Engineer: The target is a DUF4327 domain-containing protein from Gloeothece: MTNQVAHPMVKFQRKVTTLVESKVIKSSDSIWKLALLYGDEWSFWKKELLDFGFTMQDPVQEVLLVEAWDEE

The starting nanobody, numbered sequentially, is: QVQLQESGGGLVQAGGSLRLSCAASGRISSDDAMAWFRQTPGKEREFVAAIQLSDGDTLYADSVKGRLTISRGNAKNTVSLQMNVLKPDDTAVYYCAAIDLSGIEMKKYWGQGTQVTVSS

Co-folded model of the target and the binder:
């Protein structure tokens, strides 16, 4: 039976894709721009990104390349 | 360690313009960002615009894109917010912030705020 409920970070990743496609940000932009755009929600996303090994200076493209968030 | 001073707020009629300024003193890296947030009573502070000091790279909230422009000022560690075609919905206290981009915490240092009031 496949899991039909997407990991919360998949929803985040889709939002980032939309921001890039609409040219609000570029894929080469640093992750700190996402922090400002997400505001209150950032503390949750920050923890997941940190656990995965991201930094605020990494390009957004790195978030877009993640294929599996549920490694724990 | 960082002190921020906003200026330029005031009363303006809808459709009008204002320019806000903010100067940072104390420890601020050129790799840091400076930003504007705004807040209305009973709501959380809302991101408006940011600029990275080293290269002038900017970010805008979708709600203000095309009407508000952040830029680096003439003086060191100074930014301005040009506000055009103002609407009553833009009424808020505008806060300048310096944002430490070197750490995962994204520490923010806040000014005291300046009131912008847009009358209909």

Analyst: Every structure and binding outcome here is computed, not measured.

Engineer: Can I order A50I, L59Y and I104F without losing binding? In CDR2, A50 touches target W32, and L59 target K33, L36 and L37. In CDR3, I104 meets target K46 and L50.

Analyst: No, predicted binding drops sharply, and no reliable pose emerges. Three larger side chains may crowd the interface, but none can be singled out.

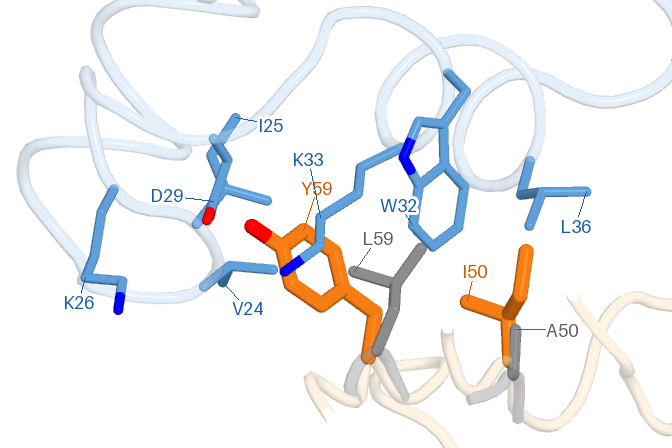
L59Y and A50I overlaid on the earlier pose near target W32, K33 and L36, with old side chains gray, new ones orange and target residues blue. The close-ups each come from a single predicted structure, whose polar contacts are dashed; the discussion ignores those that don't recur across predictions.

Engineer: Consider L59G alone, at that contact with target K33, L36 and L37. Does it raise, lower or preserve binding?

Analyst: It greatly lowers predicted binding, leaving the placement uncertain. Glycine has no side chain, so leucine's nonpolar packing against this target helix probably matters.

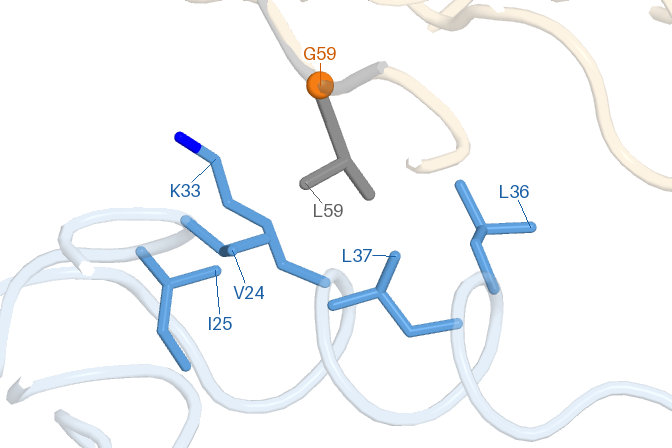
L59G overlaid on the earlier pose near target K33, L36 and L37.

Engineer: L59F, I99P and L101F: good idea or bad? In CDR3, I99 touches target L36, while L101 touches target W32 and makes a backbone hydrogen bond to target Q57.

Analyst: Bad, as predicted affinity falls. The binder shifts: F59 loses target L37, P99 has no stable contact, and F101 moves to target A35 and K46. The combination seems to fit the original site poorly.

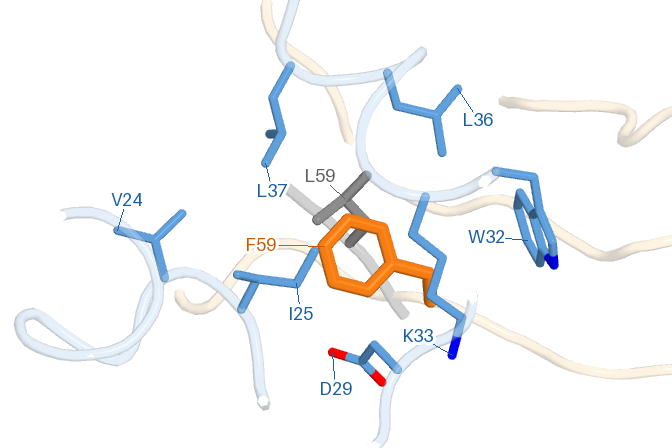
L59F beside target K33, L36 and L37.

Engineer: In which direction do D57S, G103N and I104M push binding? D57 in CDR2 forms a salt bridge with target K33 but lies near target D29. G103 in CDR3 has no lasting contact, and I104 meets target K46 and L50.

Analyst: Upward, in the prediction, making this the current lead. S57 hydrogen-bonds to target K33 without repelling D29, and N103 grazes target M56. M104 nestles among target W42, L49, L50, T55 and M56, with a backbone hydrogen bond to W42. Flexible methionine plausibly suits that largely hydrophobic pocket, though the changes share the credit.

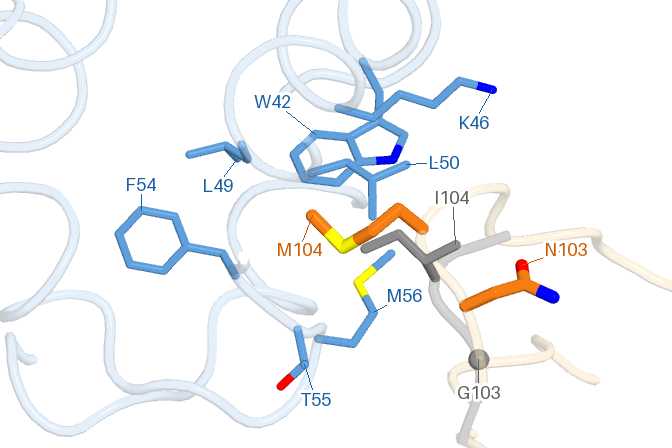
I104M and G103N near target W42, L49, L50 and M56.

Engineer: Can I add Q52N, S57E and K108F without losing binding? Q52 in CDR2 hydrogen-bonds to target W32 and Q57, S57 to target K33, and K108 in CDR3 brushes target L36.

Analyst: No, binding is expected to drop. F108 rests on target L36, but the shorter N52 loses both hydrogen bonds. E57 pairs with target K33 while putting negative charge near D29 again. Either drawback could contribute.

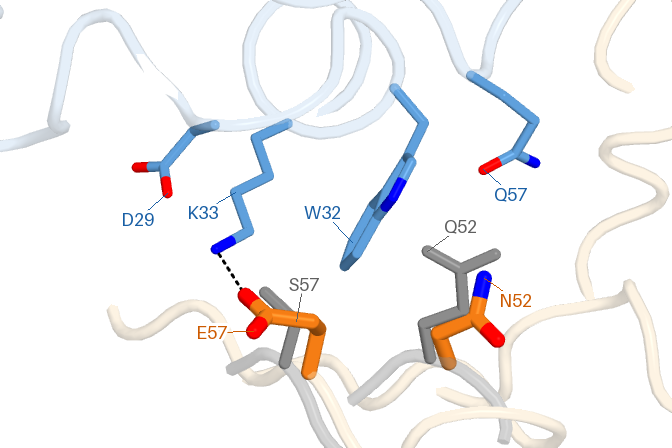
S57E and Q52N near target D29, W32, K33 and Q57.

Engineer: Consider L101Q. In the current lead, L101 lies against target W32 and M56. What happens to binding?

Analyst: Predicted binding weakens. Q101 keeps target W32 and hydrogen-bonds to Q57, but loses M56. Nonpolar packing seems worth more here than that bond.

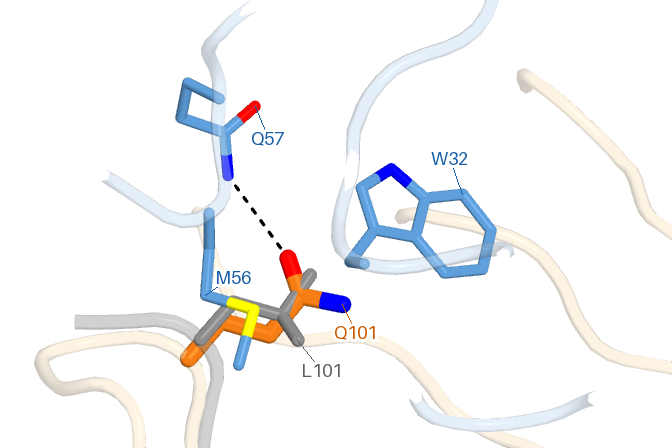
L101Q beside target W32, M56 and Q57.

Engineer: Is M104T a good idea? M104 occupies the pocket around target W42, L49 and M56.

Analyst: No, predicted affinity falls steeply. T104 reaches only target L50, and the backbone bond to W42 disappears. Threonine is probably too short to fill the pocket.

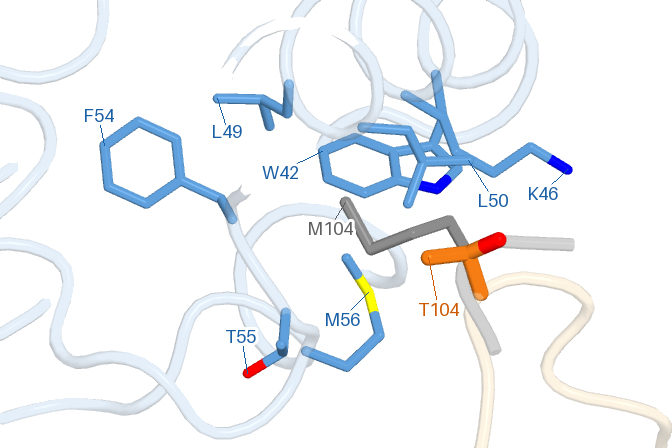
M104T near target W42, L49, L50 and M56.

Engineer: Which way do D31N, M34F and M104E push binding? In CDR1, D31 skims target Q57 and M34 makes no regular contact. M104 sits in its pocket.

Analyst: Far downward, by prediction. Neither CDR1 replacement holds a contact. E104 reaches target L50, T55 and M56 and forms hydrogen bonds, but loses W42 and L49. A charge among hydrophobic residues is a likely cost, though not isolated here.

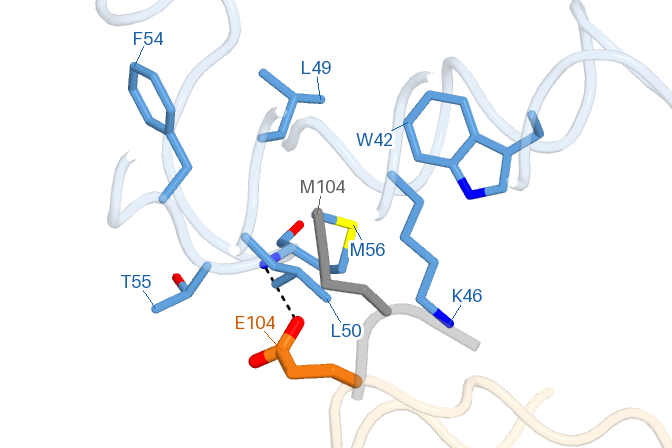
M104E near target K46, L50, T55 and M56.

Engineer: Can I order A50T, L59V and M106F safely? A50 touches target W32, L59 its usual helix patch, and M106 in CDR3 target A35, L36, W42 and M56.

Analyst: No, expect a large loss of binding, with no dependable pose. Valine may reach too little, or the rigid phenylalanine may not fit where methionine bends.

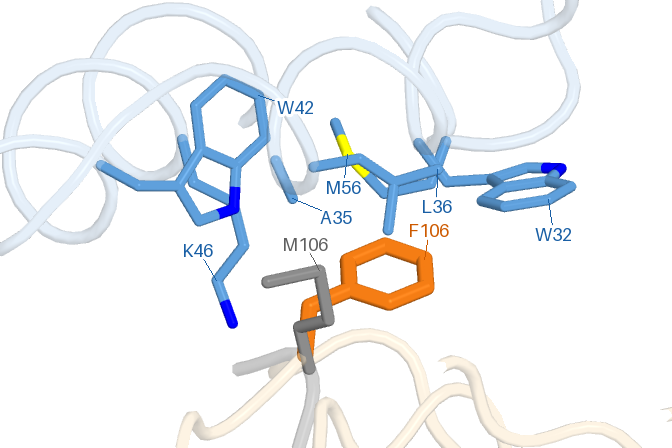
M106F near target A35, L36, W42 and M56.

Engineer: Consider A33Y, L59Y and M104D. Binder A33 in CDR1 has no stable contact, L59 covers target K33, L36 and L37, and M104 fills the pocket. Is binding preserved?

Analyst: It is predicted to be much lower, and the pose is unresolved. Disturbing both hydrophobic contacts at once, one with a short charged residue, could explain that.

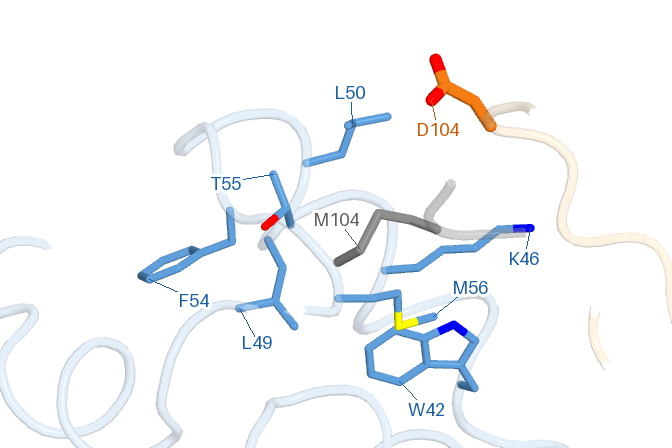
M104D overlaid on the earlier pose near target W42, L49 and M56.

Engineer: L101W, where leucine touches target W32 and M56: good idea or bad?

Analyst: Good: predicted affinity rises, and this becomes the current lead. W101 keeps both contacts and adds target L36, while M104 gains target F54. The broad indole ring probably covers more hydrophobic surface, outweighing the hydrogen bonds that binder Q52 loses.

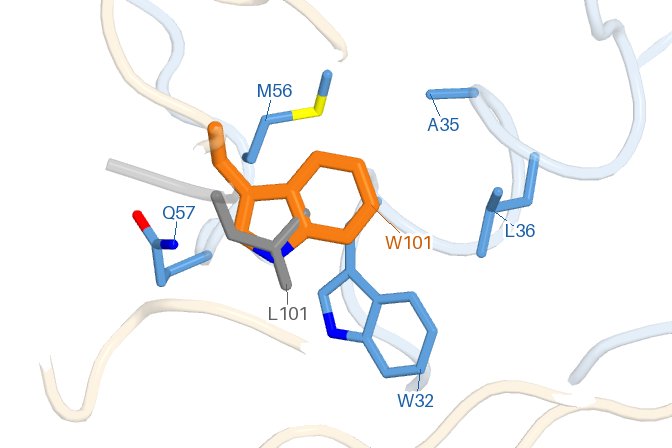
L101W beside target W32, L36 and M56.

Engineer: Where do Q52F, S57E and L59M take binding? Q52 rests on target W32, S57 bonds to target K33, and L59 now touches both, plus target L36 and L37.

Analyst: Steeply downward in the model, with no trustworthy pose. Extra bulk beside target W32 or negative charge near target D29 might be responsible.

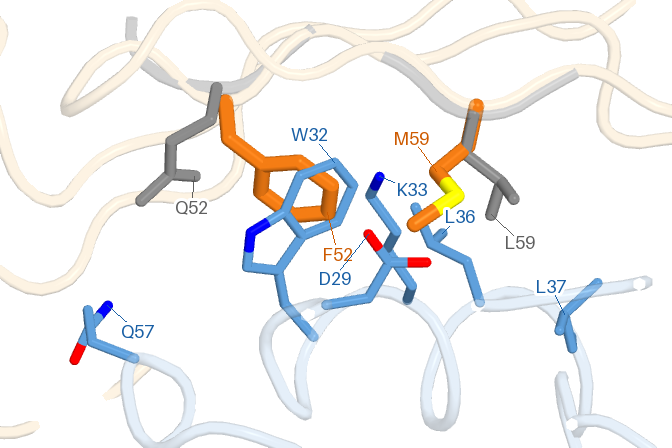
L59M and Q52F overlaid on the earlier pose near target W32, K33 and L36.

Engineer: Can I order T58I, L59M and I99P without losing binding? T58 in CDR2 bonds to target K33 through its backbone, L59 covers the helix patch, and I99 grazes target L36.

Analyst: No, predicted binding declines. I58 keeps the backbone bond, but M59 loses target W32, and both P99 and W101 lose target L36. Proline may reshape CDR3, though its effect isn't separable.

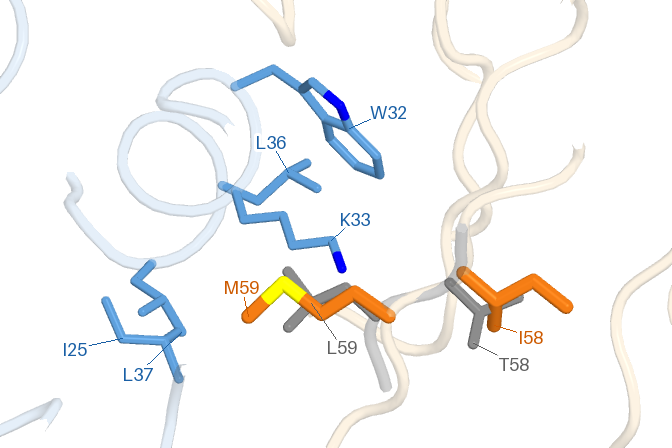
L59M and T58I beside target W32, K33, L36 and L37.

Engineer: Consider L59I, I99V and N103P. L59 holds that same patch, while I99 and N103 lightly touch target L36 and L50, respectively. Higher, lower or unchanged?

Analyst: Predicted binding is far lower, with no convincing placement. Different branching at binder position 59 or a proline constraining CDR3 could each interfere.

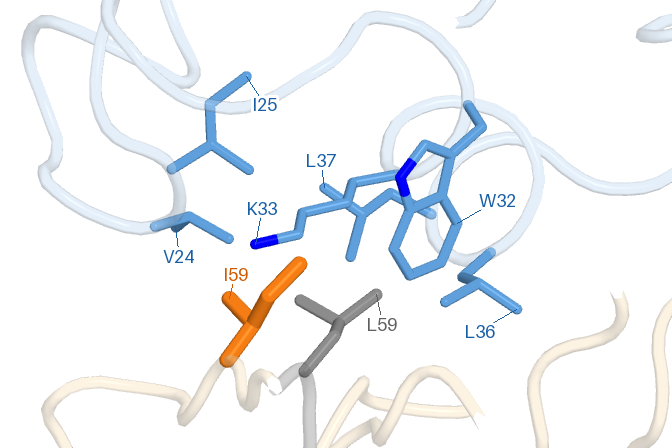
L59I near target W32, K33, L36 and L37.

Engineer: Is I99E alone a good idea? I99 only brushes target L36.

Analyst: No, computed affinity drops heavily and the pose becomes uncertain. So light a contact hardly explains that. Isoleucine may support the shape of CDR3.

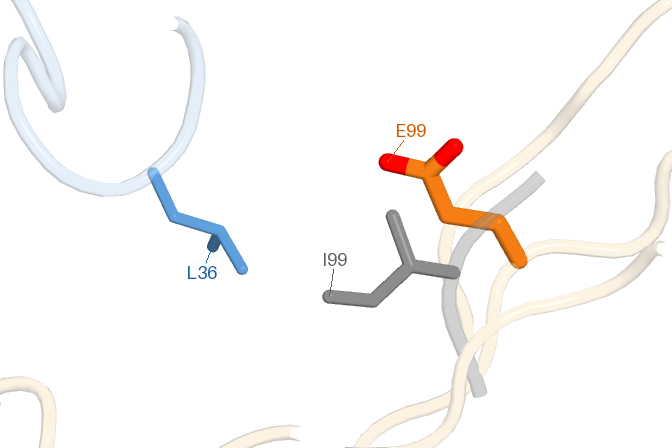
I99E overlaid on the earlier pose near target L36.

Engineer: Which way do the reversions S57D, W101L and N103G push binding? S57 bonds to target K33, W101 spans target W32, L36 and M56, and N103 skims target L50.

Analyst: Sharply downward, by prediction. D57 regains its salt bridge but sits near target D29, L101 keeps only target W32, and G103 grazes target M56. M104 remains, so it evidently cannot sustain the lead's advantage alone.

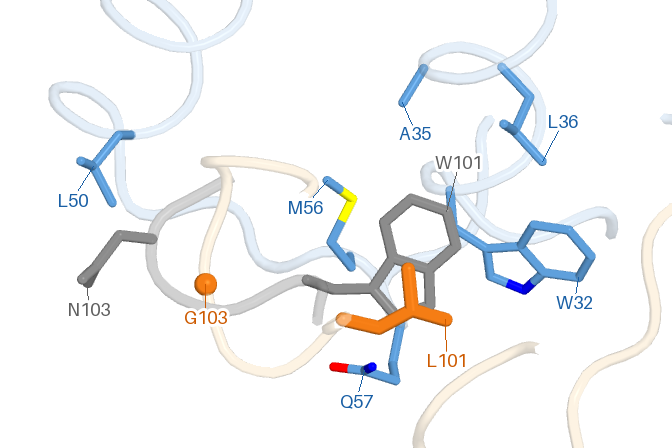
W101L and N103G near target W32, L36, L50 and M56.

Engineer: Can I order D31T, L59I and E105H safely? D31 touches target Q57, L59 the helix patch, and E105 in CDR3 forms a salt bridge with target K46.

Analyst: No, a large drop in binding is predicted. T31 loses its contact, I59 loses target L36, and H105 offers target K46 a hydrogen bond in place of the salt bridge. All three may contribute.

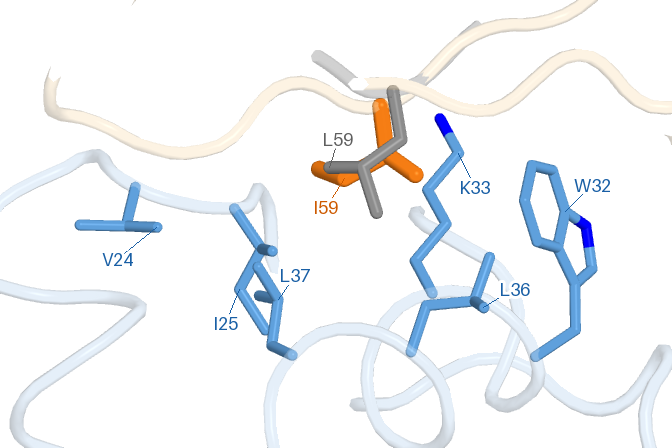
L59I beside target W32, K33, L36 and L37.

Engineer: Consider I99L, again at the light contact with target L36. Does it preserve binding?

Analyst: It lowers predicted binding greatly. L99 packs against target L36, but W101 loses that contact and M106 loses target G39 and W42. As with glutamate, losing isoleucine's particular shape may unsettle the loop.

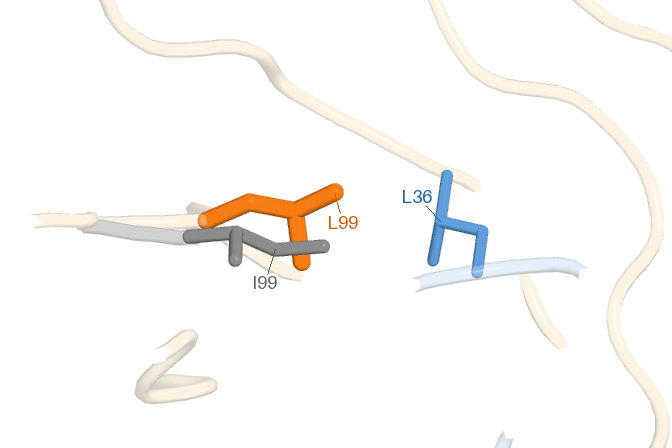
I99L beside target L36.

Engineer: D31F, where aspartate rests against target Q57: good idea or bad?

Analyst: Bad, since predicted affinity falls. F31 finds no lasting partner, W101 loses target L36, and M106 loses target G39 and W42. The ring seems to add nothing, and the contacts don't explain why CDR3 responds.

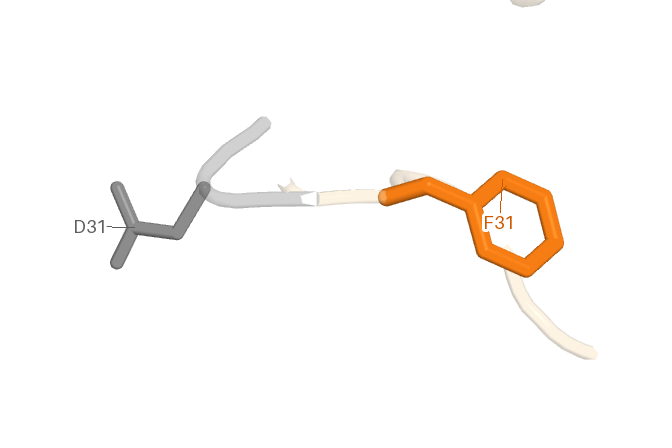
D31F, with the old binder overlaid on the new pose and no target residue close enough to draw.

Engineer: Which design is best overall?

Analyst: The one carrying D57S, L101W, G103N and I104M. Its predicted binding is far better than the starting design's, with moderate confidence in the interface. Its sequence is: QVQLQESGGGLVQAGGSLRLSCAASGRISSDDAMAWFRQTPGKEREFVAAIQLSDGSTLYADSVKGRLTISRGNAKNTVSLQMNVLKPDDTAVYYCAAIDWSNMEMKKYWGQGTQVTVSS

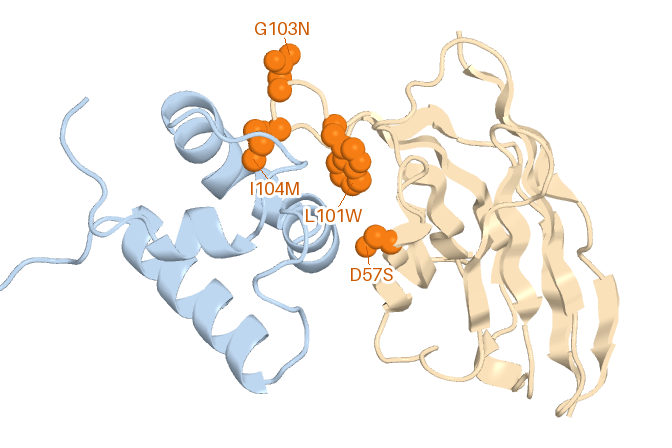
The whole final complex, with the target pale blue, the binder pale orange and changed side chains as orange spheres.

Engineer: What does this target want from a binder?

Analyst: The predictions favor well-fitted hydrophobic side chains: leucine at binder position 59 against the target's W32 to L37 stretch, tryptophan at 101 across target W32, L36 and M56, and long, flexible methionine at 104 in the pocket by target W42. Binder M106 adds packing between those areas.

Around them, the predictions favor neutral S57 near target D29 and K33, and E105 paired with target K46, although those positions and 106 change only in combinations. They also favor keeping binder I99 and D31 despite their limited contacts. They disfavor stripping the side chain from 59, making 101 polar, putting short or charged residues at 104, and adding bulk that has no target surface to meet.